# Changing a nanobody's contacts with a CxxC motif-containing protein

A lone cysteine sat in a loop at the site that a nanobody was modelled to cover on a CxxC motif-containing protein from Eubacteriales. The site's loops and helices mixed nonpolar side chains with charged ones.

Target sequence: MKKTDKHQELICIICPRGCRLTAETGPDGKLEISGNSCPRGIEYARQELTAPMRVLTALMRLQNMEKPVSVKTDRPVPKALLFDCAAEIYRTHPAPPVRRGDILIRDLCGTGCNVVATRDAIAGESR

Starting nanobody: DVQLQASGGGSVQAGGSLRLSCVASQNINNFVYLGWYRQVPGSQRERVALIYLGTPKYAGSVEGRFTISRDNAKNSIYLQMNNLKPEDSAVYYCRAVNDYSYWGQGTQVTVSS

Backbone model:
């Protein structure tokens, strides 16, 4: 495997400036971040490159309904947990009715993130 | 590369206690998520306890009985299990997460009636 000079680029999303960040891996394996206009850009780059976070969107089945409801996490979850998070969503079947914004799973995979509905789902035969 | 070595399992009577240990091959401050899971044959692995961004959390079935902790100097994660019940019998796995998810090899806990 080559080297300690790995080079990565990303855009900082901490503020509207959108700084173009450069991350280089030094000989000791530590990341050196540049291109940031403030210290928060450094922390953002470190987290994104060492523990990336993603909002998860999915389809969730409800009890006694064929059509699933669209859902999302209300905060980003670690990328390395996306499979676990999706599996918990697939195993969970809330009862209708569901309104947009309802929390359908609390504390998904222990991340503090909730799964919320992104649309209404009302069973025609359930009240 | 990260390796996790779990230990401390064994057989114990209901009401007893065990302490599980998990030693990491690198600094555990490098992980945002540290946890203990358990699995019985024929079932899916379930989350038991975790520390996420420094905050401990527990499954409802073990809250008040189990305590997760860490010792940064020893690169170790612990699970203190008190008031054990037969339904706590399982293989227990430690987990550490950063850009990847790493698992220990598991340690068997058996709780007799």
């Amino acid at each position: 495997m080559k080297k300690t000079d790995k080079h990565q680029e990303l855009i900082c999303i901490i503020c509207p400036r959108g700084c173009r960040l450069t991350a280089e891996t030094g000989p000791d394996g530590k990341l050196e971040i540049s291109g940031n206009s403030c210290p928060r850009g450094i922390e953002y780059a470190r987290q994104e490159l060492t523990a990336p976070m993603r909002v998860l969107t999915a389809l969730m089945r409800l009890q006694n309904m064929e059509k699933p409801v669209s859902v999302k996490t209300d905060r980003p979850v670690p990328k390395a947990l996306l499979f676990d998070c999706a599996a918990e969503i697939y195993r969970t079947h809330p009862a209708p009715p569901v309104r947009r914004g309802d929390i359908l799973i609390r504390d998904l995979c222990g991340t503090g993130c909730n799964v919320v509905a992104t649309r209404d789902a009302i069973a025609g035969e359930s009240r | 590369d990260v390796q996790l070595q779990a230990s401390g399992g064994g057989s114990v009577q209901a009401g007893g206690s065990l302490r599980l240990s998990c030693v990491a091959s690198q600094n555990i401050n490098n992980f945002v998520y540290l946890g203990w899971y358990r699995q019985v044959p024929g079932s899916q692995r379930e989350r038991v306890a975790l520390i996420y961004l420094g905050t401990p959390k527990y499954a409802g079935s073990v809250e008040g009985r189990f305590t997760i902790s860490r010792d940064n100097a020893k690169n170790s994660i612990y699970l203190q299990m008190n008031n054990l019940k037969p339904e706590d019998s399982a293989v227990y796995y430690c987990r550490a997460v950063n850009d990847y998810s790493y698992w220990g090899q598991g340690t068997q806990v058996t709780v007799s009636s």

All structures and changes in binding were predicted by computer, and none was checked by measurement. Nanobody residues are numbered sequentially, without an antibody numbering scheme.

The nanobody initially used all three binding loops. In CDR1, Val32 and Tyr33 lay against target Ala51 and Leu81, respectively. In CDR2, Tyr52 met target Pro78 and Thr111, while Lys57 paired with target Asp107. In CDR3, Arg95 paired with target Asp84 and Val97 touched target Leu81. Framework Arg47 rested on the target's cysteine, Cys109. Each round began from the best design so far.

## Round 1: D99N

Asp99 in CDR3 only grazed target Thr50, Ala51, Pro52 and Ala80. Replacing it with its neutral counterpart, asparagine, left predicted affinity about the same, and the change was not kept. Asn99 lay against target Thr50 and Pro52, with a backbone-to-backbone hydrogen bond to the former, but binder Val32 lost target Ala51. The gain and loss may have cancelled.

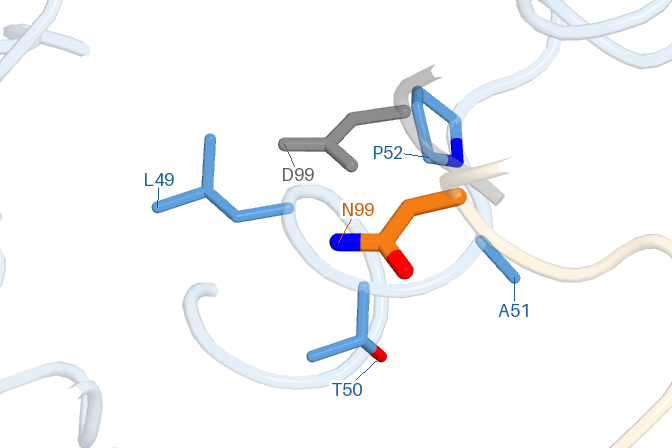
D99N beside target Thr50, Ala51 and Pro52, with the old side chain gray, the new one orange and target residues blue. Each close-up shows one of several predicted models, with close polar atoms joined by dashes; the discussion ignores those that don't recur across predictions.

## Round 2: Y33I and Y52I

Isoleucine replaced two binder tyrosines: Tyr33, on target Leu81, and Tyr52, on target Pro78 and Thr111. The modelled interface deteriorated, so both tyrosines stayed. The variant could not be placed reliably on the target. A compact, branched side chain may have been a poor substitute for a broad ring at either position.

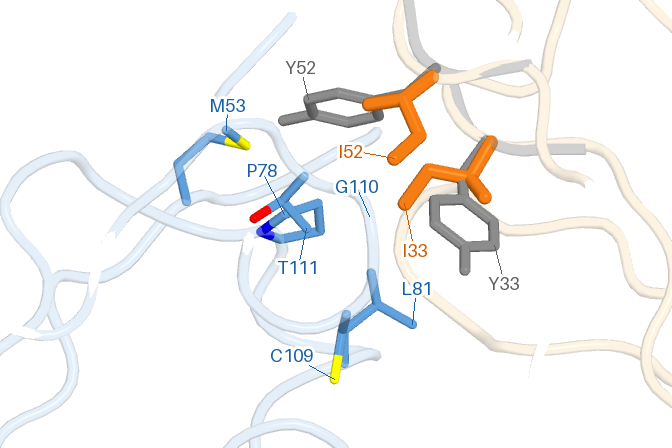
Y33I and Y52I laid onto the earlier design's pose, near target Pro78, Leu81 and Thr111.

## Round 3: L53F and K57R

In CDR2, Leu53 had no lasting contact, while Lys57 formed a salt bridge with target Asp107 and touched target Gly110. With phenylalanine and arginine in their places, predicted affinity was higher, and both changes were carried forward.

Phe53 reached target Met53, whose flexible, sulfur-containing side chain suits an aromatic partner. Arg57 kept the salt bridge and hydrogen-bonded to the backbone of target Gly110, which binder Arg47 now touched too. Either change could have supplied the gain.

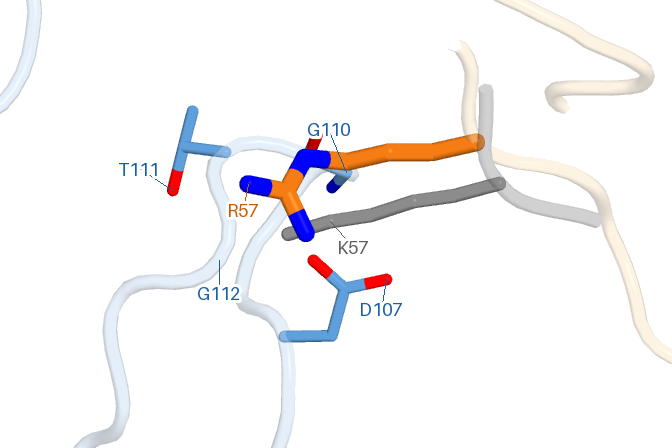
K57R beside target Asp107, Gly110, Thr111 and Gly112.

## Round 4: R95S

Arg95 in CDR3, the salt-bridge partner of Asp84 on a target helix, became serine. Predicted affinity was far lower, and arginine was retained. No dependable pose emerged. Serine is short and uncharged, so losing the ion pair was the likely cause.

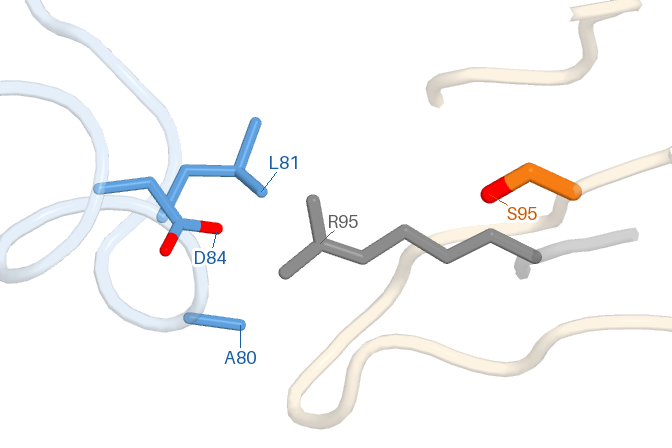
R95S near target Ala80, Leu81 and Asp84.

## Round 5: Y33T and S101N

Binder Tyr33 touched target Leu81 and by now also hydrogen-bonded to the backbone of target Cys109, while Ser101 in CDR3 skimmed target Ala80. Changing them to threonine and asparagine made little difference to the modelled interface, and neither was kept. Thr33 scarcely reached Leu81, but Asn101 settled against Ala80 and hydrogen-bonded to its backbone, perhaps making up for the missing ring.

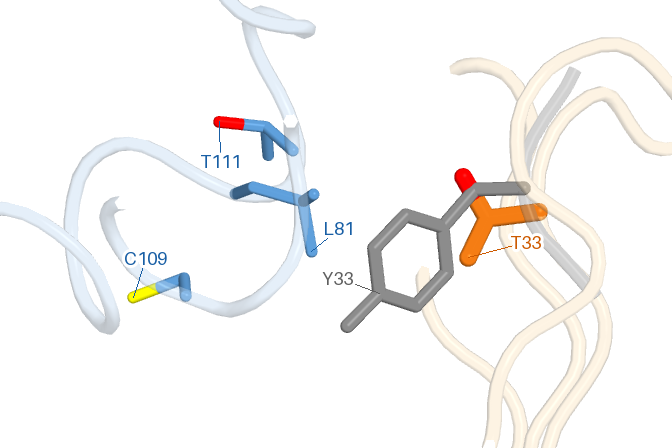
Y33T beside target Leu81, Cys109 and Thr111.

## Round 6: F53A and R95Q

Alanine replaced binder Phe53, which lay on target Met53, and glutamine replaced Arg95, the partner of target Asp84. The modelled interface deteriorated sharply, and the pair was discarded. There was no trustworthy pose to inspect. Glutamine can donate hydrogen bonds but carries no charge, so the result fitted round 4, although removing the ring may also have contributed.

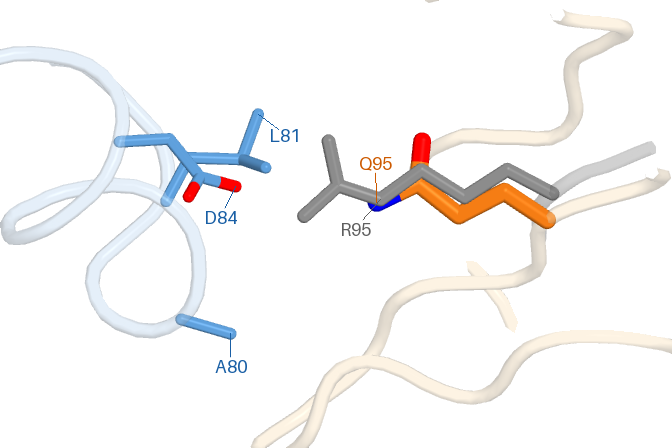
R95Q with target Ala80, Leu81 and Asp84.

## Round 7: Y52L and D99A

Binder Tyr52 spanned target Pro78 and Thr111, while Asp99 now touched target Pro52 and shared a backbone hydrogen bond with target Thr50. Leucine and alanine in their places gave lower predicted affinity and were dropped.

Leu52 held only Thr111, and Ala99 kept only the backbone bond. Binder Tyr33 lost its bond to target Cys109, and Val97 lost target Leu81. Thinner packing probably outweighed a new salt bridge between binder Arg47 and target Glu88.

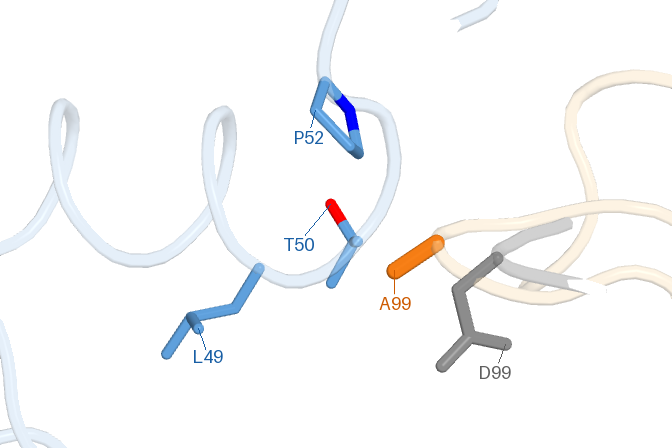
D99A beside target Leu49, Thr50 and Pro52.

## Round 8: L50I and Y100E

Leu50 in CDR2, resting on target Gly110, became isoleucine, and Tyr100 in CDR3, brushing target Ala80, became glutamate. The modelled interface improved, making this the best design so far.

Ile50 and Glu100 made only glancing contact with those same partners, which did not explain the gain. The benefit may have been indirect: binder Tyr33 gained target Thr111, Arg57 gained target Gly112, and Arg47 formed a salt bridge with target Glu88.

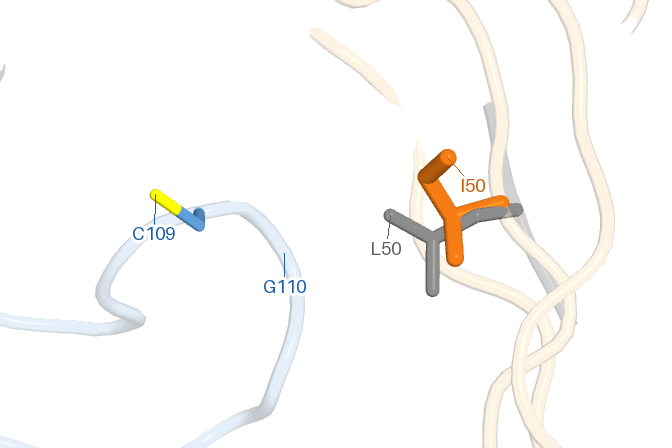
L50I next to target Cys109 and Gly110.

## Round 9: R57T and D99N

Binder Arg57 paired with target Asp107 and touched target Thr111 and Gly112, while Asp99 engaged target Thr50 and Pro52. With threonine and asparagine substituted, predicted affinity was essentially unchanged, and neither was adopted.

Asn99 preserved the aspartate's contacts. Thr57 lost the salt bridge, but binder Arg47 gained a hydrogen bond to the backbone of target Asp107. This ion pair therefore seemed more replaceable than the one made by binder Arg95.

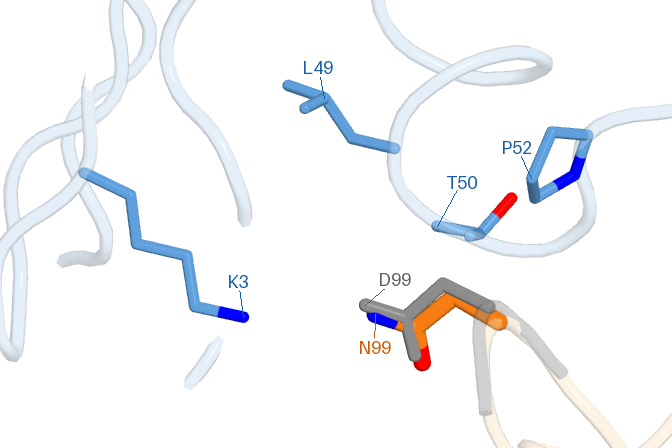
D99N among target Lys3, Leu49, Thr50 and Pro52.

## Round 10: Y33L

Binder Tyr33, touching target Leu81 and Thr111 and bonded to the backbone of target Cys109, became leucine. Predicted affinity was higher, and the change was kept.

Leu33 retained only Leu81. Binder Ile50 now pressed on target Gly110, and Arg57 regained its hydrogen bond to that glycine's backbone, although the contacts with target Glu88 and Gly112 disappeared. A smaller nonpolar side chain may have let CDR2 settle against the target loop while still covering Leu81.

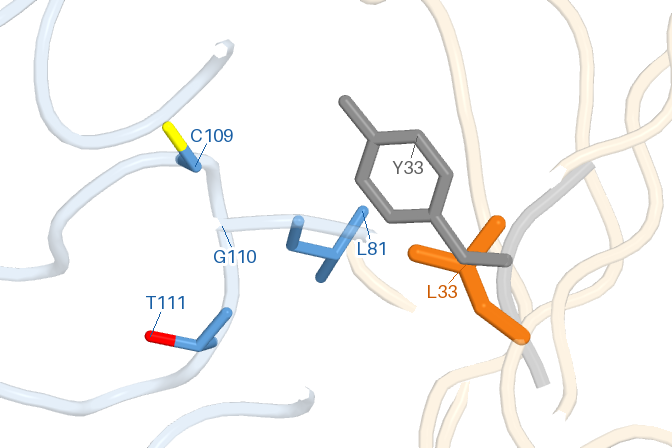
Y33L beside target Leu81, Cys109, Gly110 and Thr111.

## Round 11: L33Q and F53L

Glutamine replaced binder Leu33, on target Leu81, and Phe53, on target Met53, reverted to leucine. The modelled interface deteriorated, so neither change survived. Gln33 merely grazed target Leu81 and Cys109, and Leu53 found no stable partner. Two nonpolar contacts had weakened together, and either loss could have mattered.

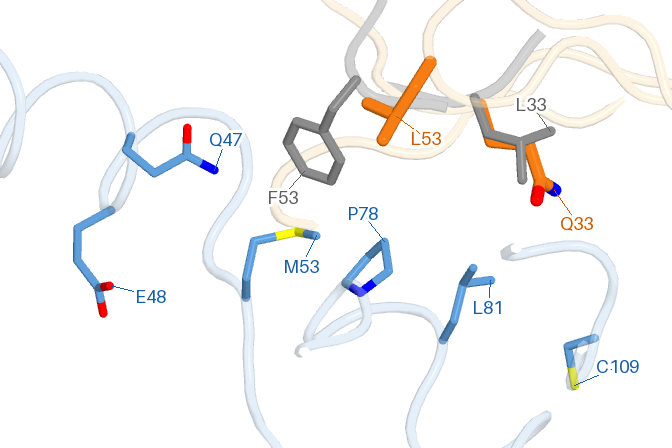
L33Q and F53L near target Met53, Pro78, Leu81 and Cys109.

## Round 12: V32L

Val32 in CDR1 lay against target Gln47 and Ala51. Lengthening it to leucine lowered predicted affinity, and valine stayed. Leu32 kept Ala51 but exchanged Gln47 for target Pro78. As both side chains are nonpolar, size or shape was the likely problem.

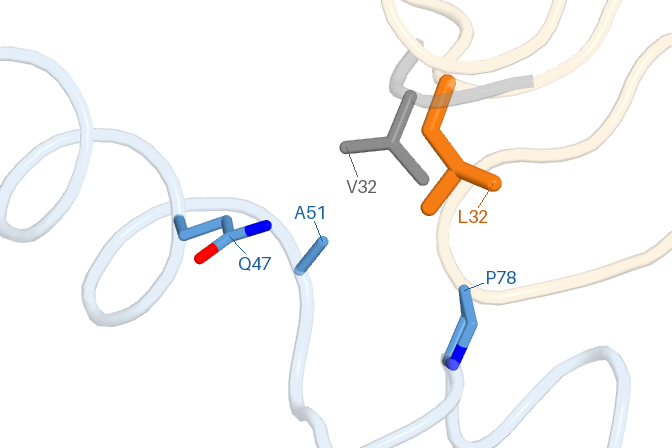
V32L among target Gln47, Ala51 and Pro78.

## Round 13: L33M and N98V

Binder Leu33, on target Leu81, became methionine, while Asn98 in CDR3, loosely touching target Thr50, Ala51 and Ala80, became valine. Predicted affinity came out lower, and both were set aside. The new residues kept the same partners, but binder Val32 lost target Ala51 and Asp99 lost target Pro52. One or both changes may have shifted their neighbours.

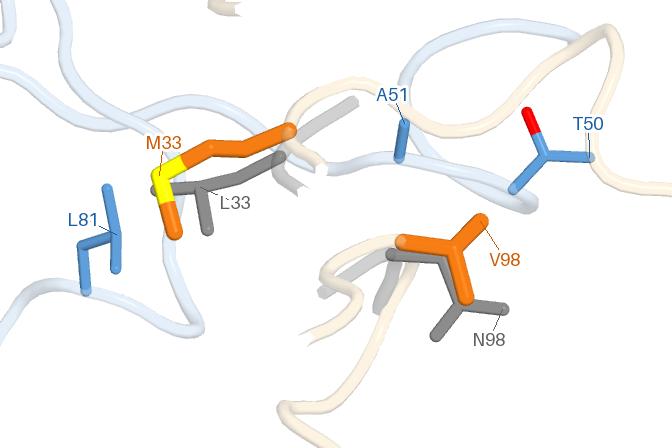
L33M and N98V with target Thr50, Ala51 and Leu81.

## Round 14: I28V and N29S

Neither Ile28 nor Asn29 in CDR1 touched the target consistently. The modelled interface held steady when they became valine and serine, and the pair was not taken up. The replacements also lacked lasting contacts, which probably explained the result.

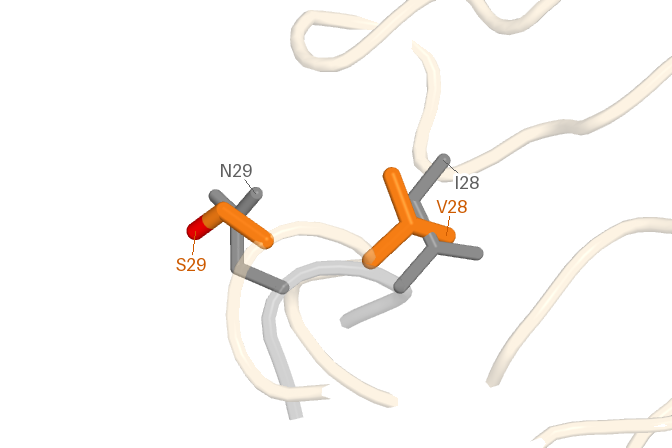
I28V and N29S, with no target residue close enough to draw.

## Round 15: I28V

Binder Ile28, still without a regular target partner, was changed to valine alone. Predicted affinity stayed about level, and isoleucine remained. Val28 made no persistent contact either, suggesting that the previous round had not concealed two opposing effects.

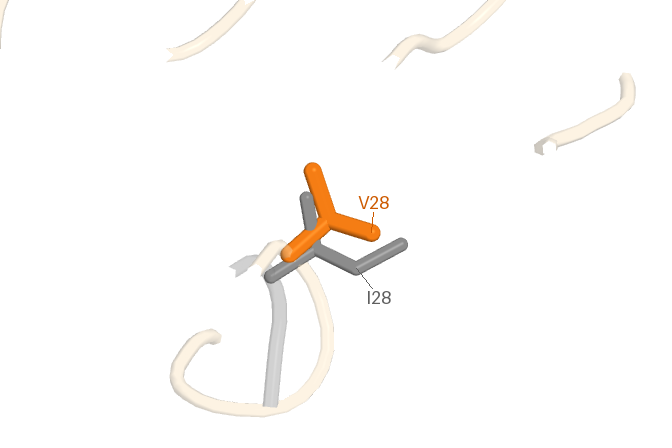
I28V, with no target residue near enough to appear.

## Round 16: F53I and D99E

Binder Phe53, on target Met53, became isoleucine, and Asp99, on target Pro52, became glutamate. The modelled interface deteriorated, and both changes were dropped. Glu99 kept Pro52 and made a backbone hydrogen bond with target Thr50, whereas Ile53 lost Met53. The missing ring was the likelier cause, though this round did not isolate it.

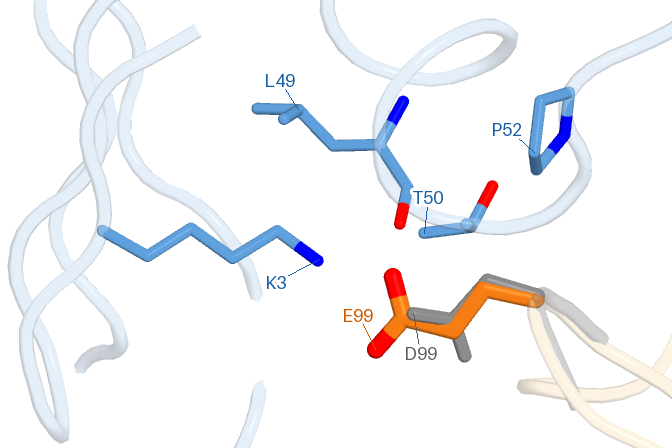
D99E near target Thr50 and Pro52, with the old binder laid onto the new pose.

## Round 17: F53S

Serine replaced binder Phe53, the ring against target Met53. Predicted affinity was lower, so phenylalanine stayed. Small, polar Ser53 had no sustained contact with the target. This single change supported the inference that reaching the methionine mattered.

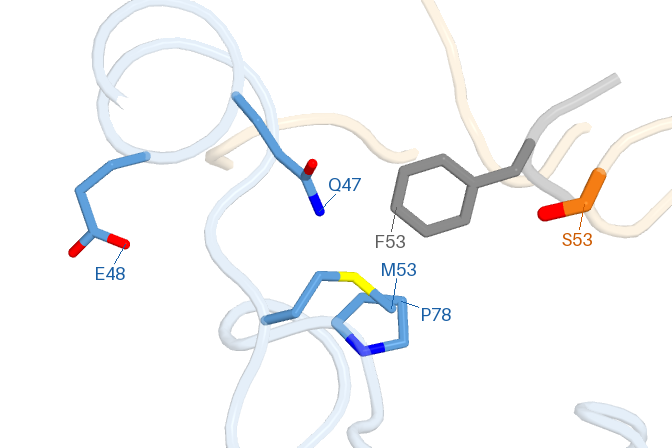
F53S near target Gln47, Glu48, Met53 and Pro78.

## Round 18: R95T and V97W

In CDR3, Arg95 paired with target Asp84 and Val97 lay on target Leu81. With threonine and tryptophan there, predicted affinity was much lower, and the pair was rejected. The variant's placement was too uncertain to assign contacts. Losing the salt bridge could have been enough, so the effect of the bulky tryptophan remained unknown.

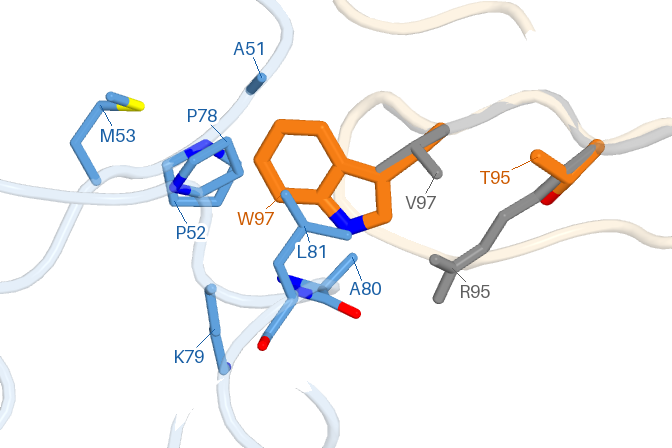
R95T and V97W laid onto the earlier design's pose, near target Pro78, Ala80 and Leu81.

## The design with Y33L, L50I, L53F, K57R and Y100E

The best design overall came from round 10 and included the changes from rounds 3 and 8. Its predicted affinity was far higher than the starting nanobody's, and its interface was modelled with moderate confidence.

Final sequence: DVQLQASGGGSVQAGGSLRLSCVASQNINNFVLLGWYRQVPGSQRERVAIIYFGTPRYAGSVEGRFTISRDNAKNSIYLQMNNLKPEDSAVYYCRAVNDESYWGQGTQVTVSS

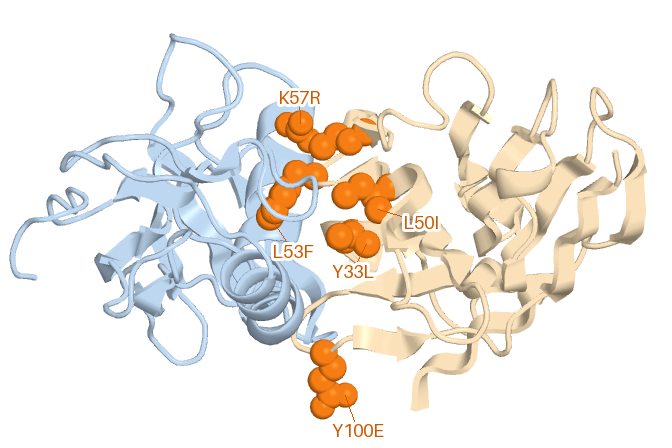
The whole final complex, with the target pale blue, the binder pale orange and side chains that differ from the start as orange spheres.

## What the target wanted from a binder

Above all, the predictions favored arginine at binder position 95, opposite target Asp84: every variant without it fared far worse. They also favored phenylalanine at 53 against target Met53, leucine at 33 against target Leu81, and valine over leucine at 32 beside target Ala51.

Binder Tyr52, across target Pro78 and Thr111, and Val97, on target Leu81, appeared worth keeping, though each was changed only in pairs. Binder Arg47, Ile50 and Arg57 held the target loop around Gly110, where the salt bridge from position 57 seemed replaceable. Binder Glu100 arrived together with Ile50, so its own contribution was unresolved, while position 99 tolerated asparagine and the changes at 28 and 29 mattered little.

The predictions argued against removing the binder's charge at 95, giving up the ring at 53 and probably that at 52, or lengthening the side chain at 32.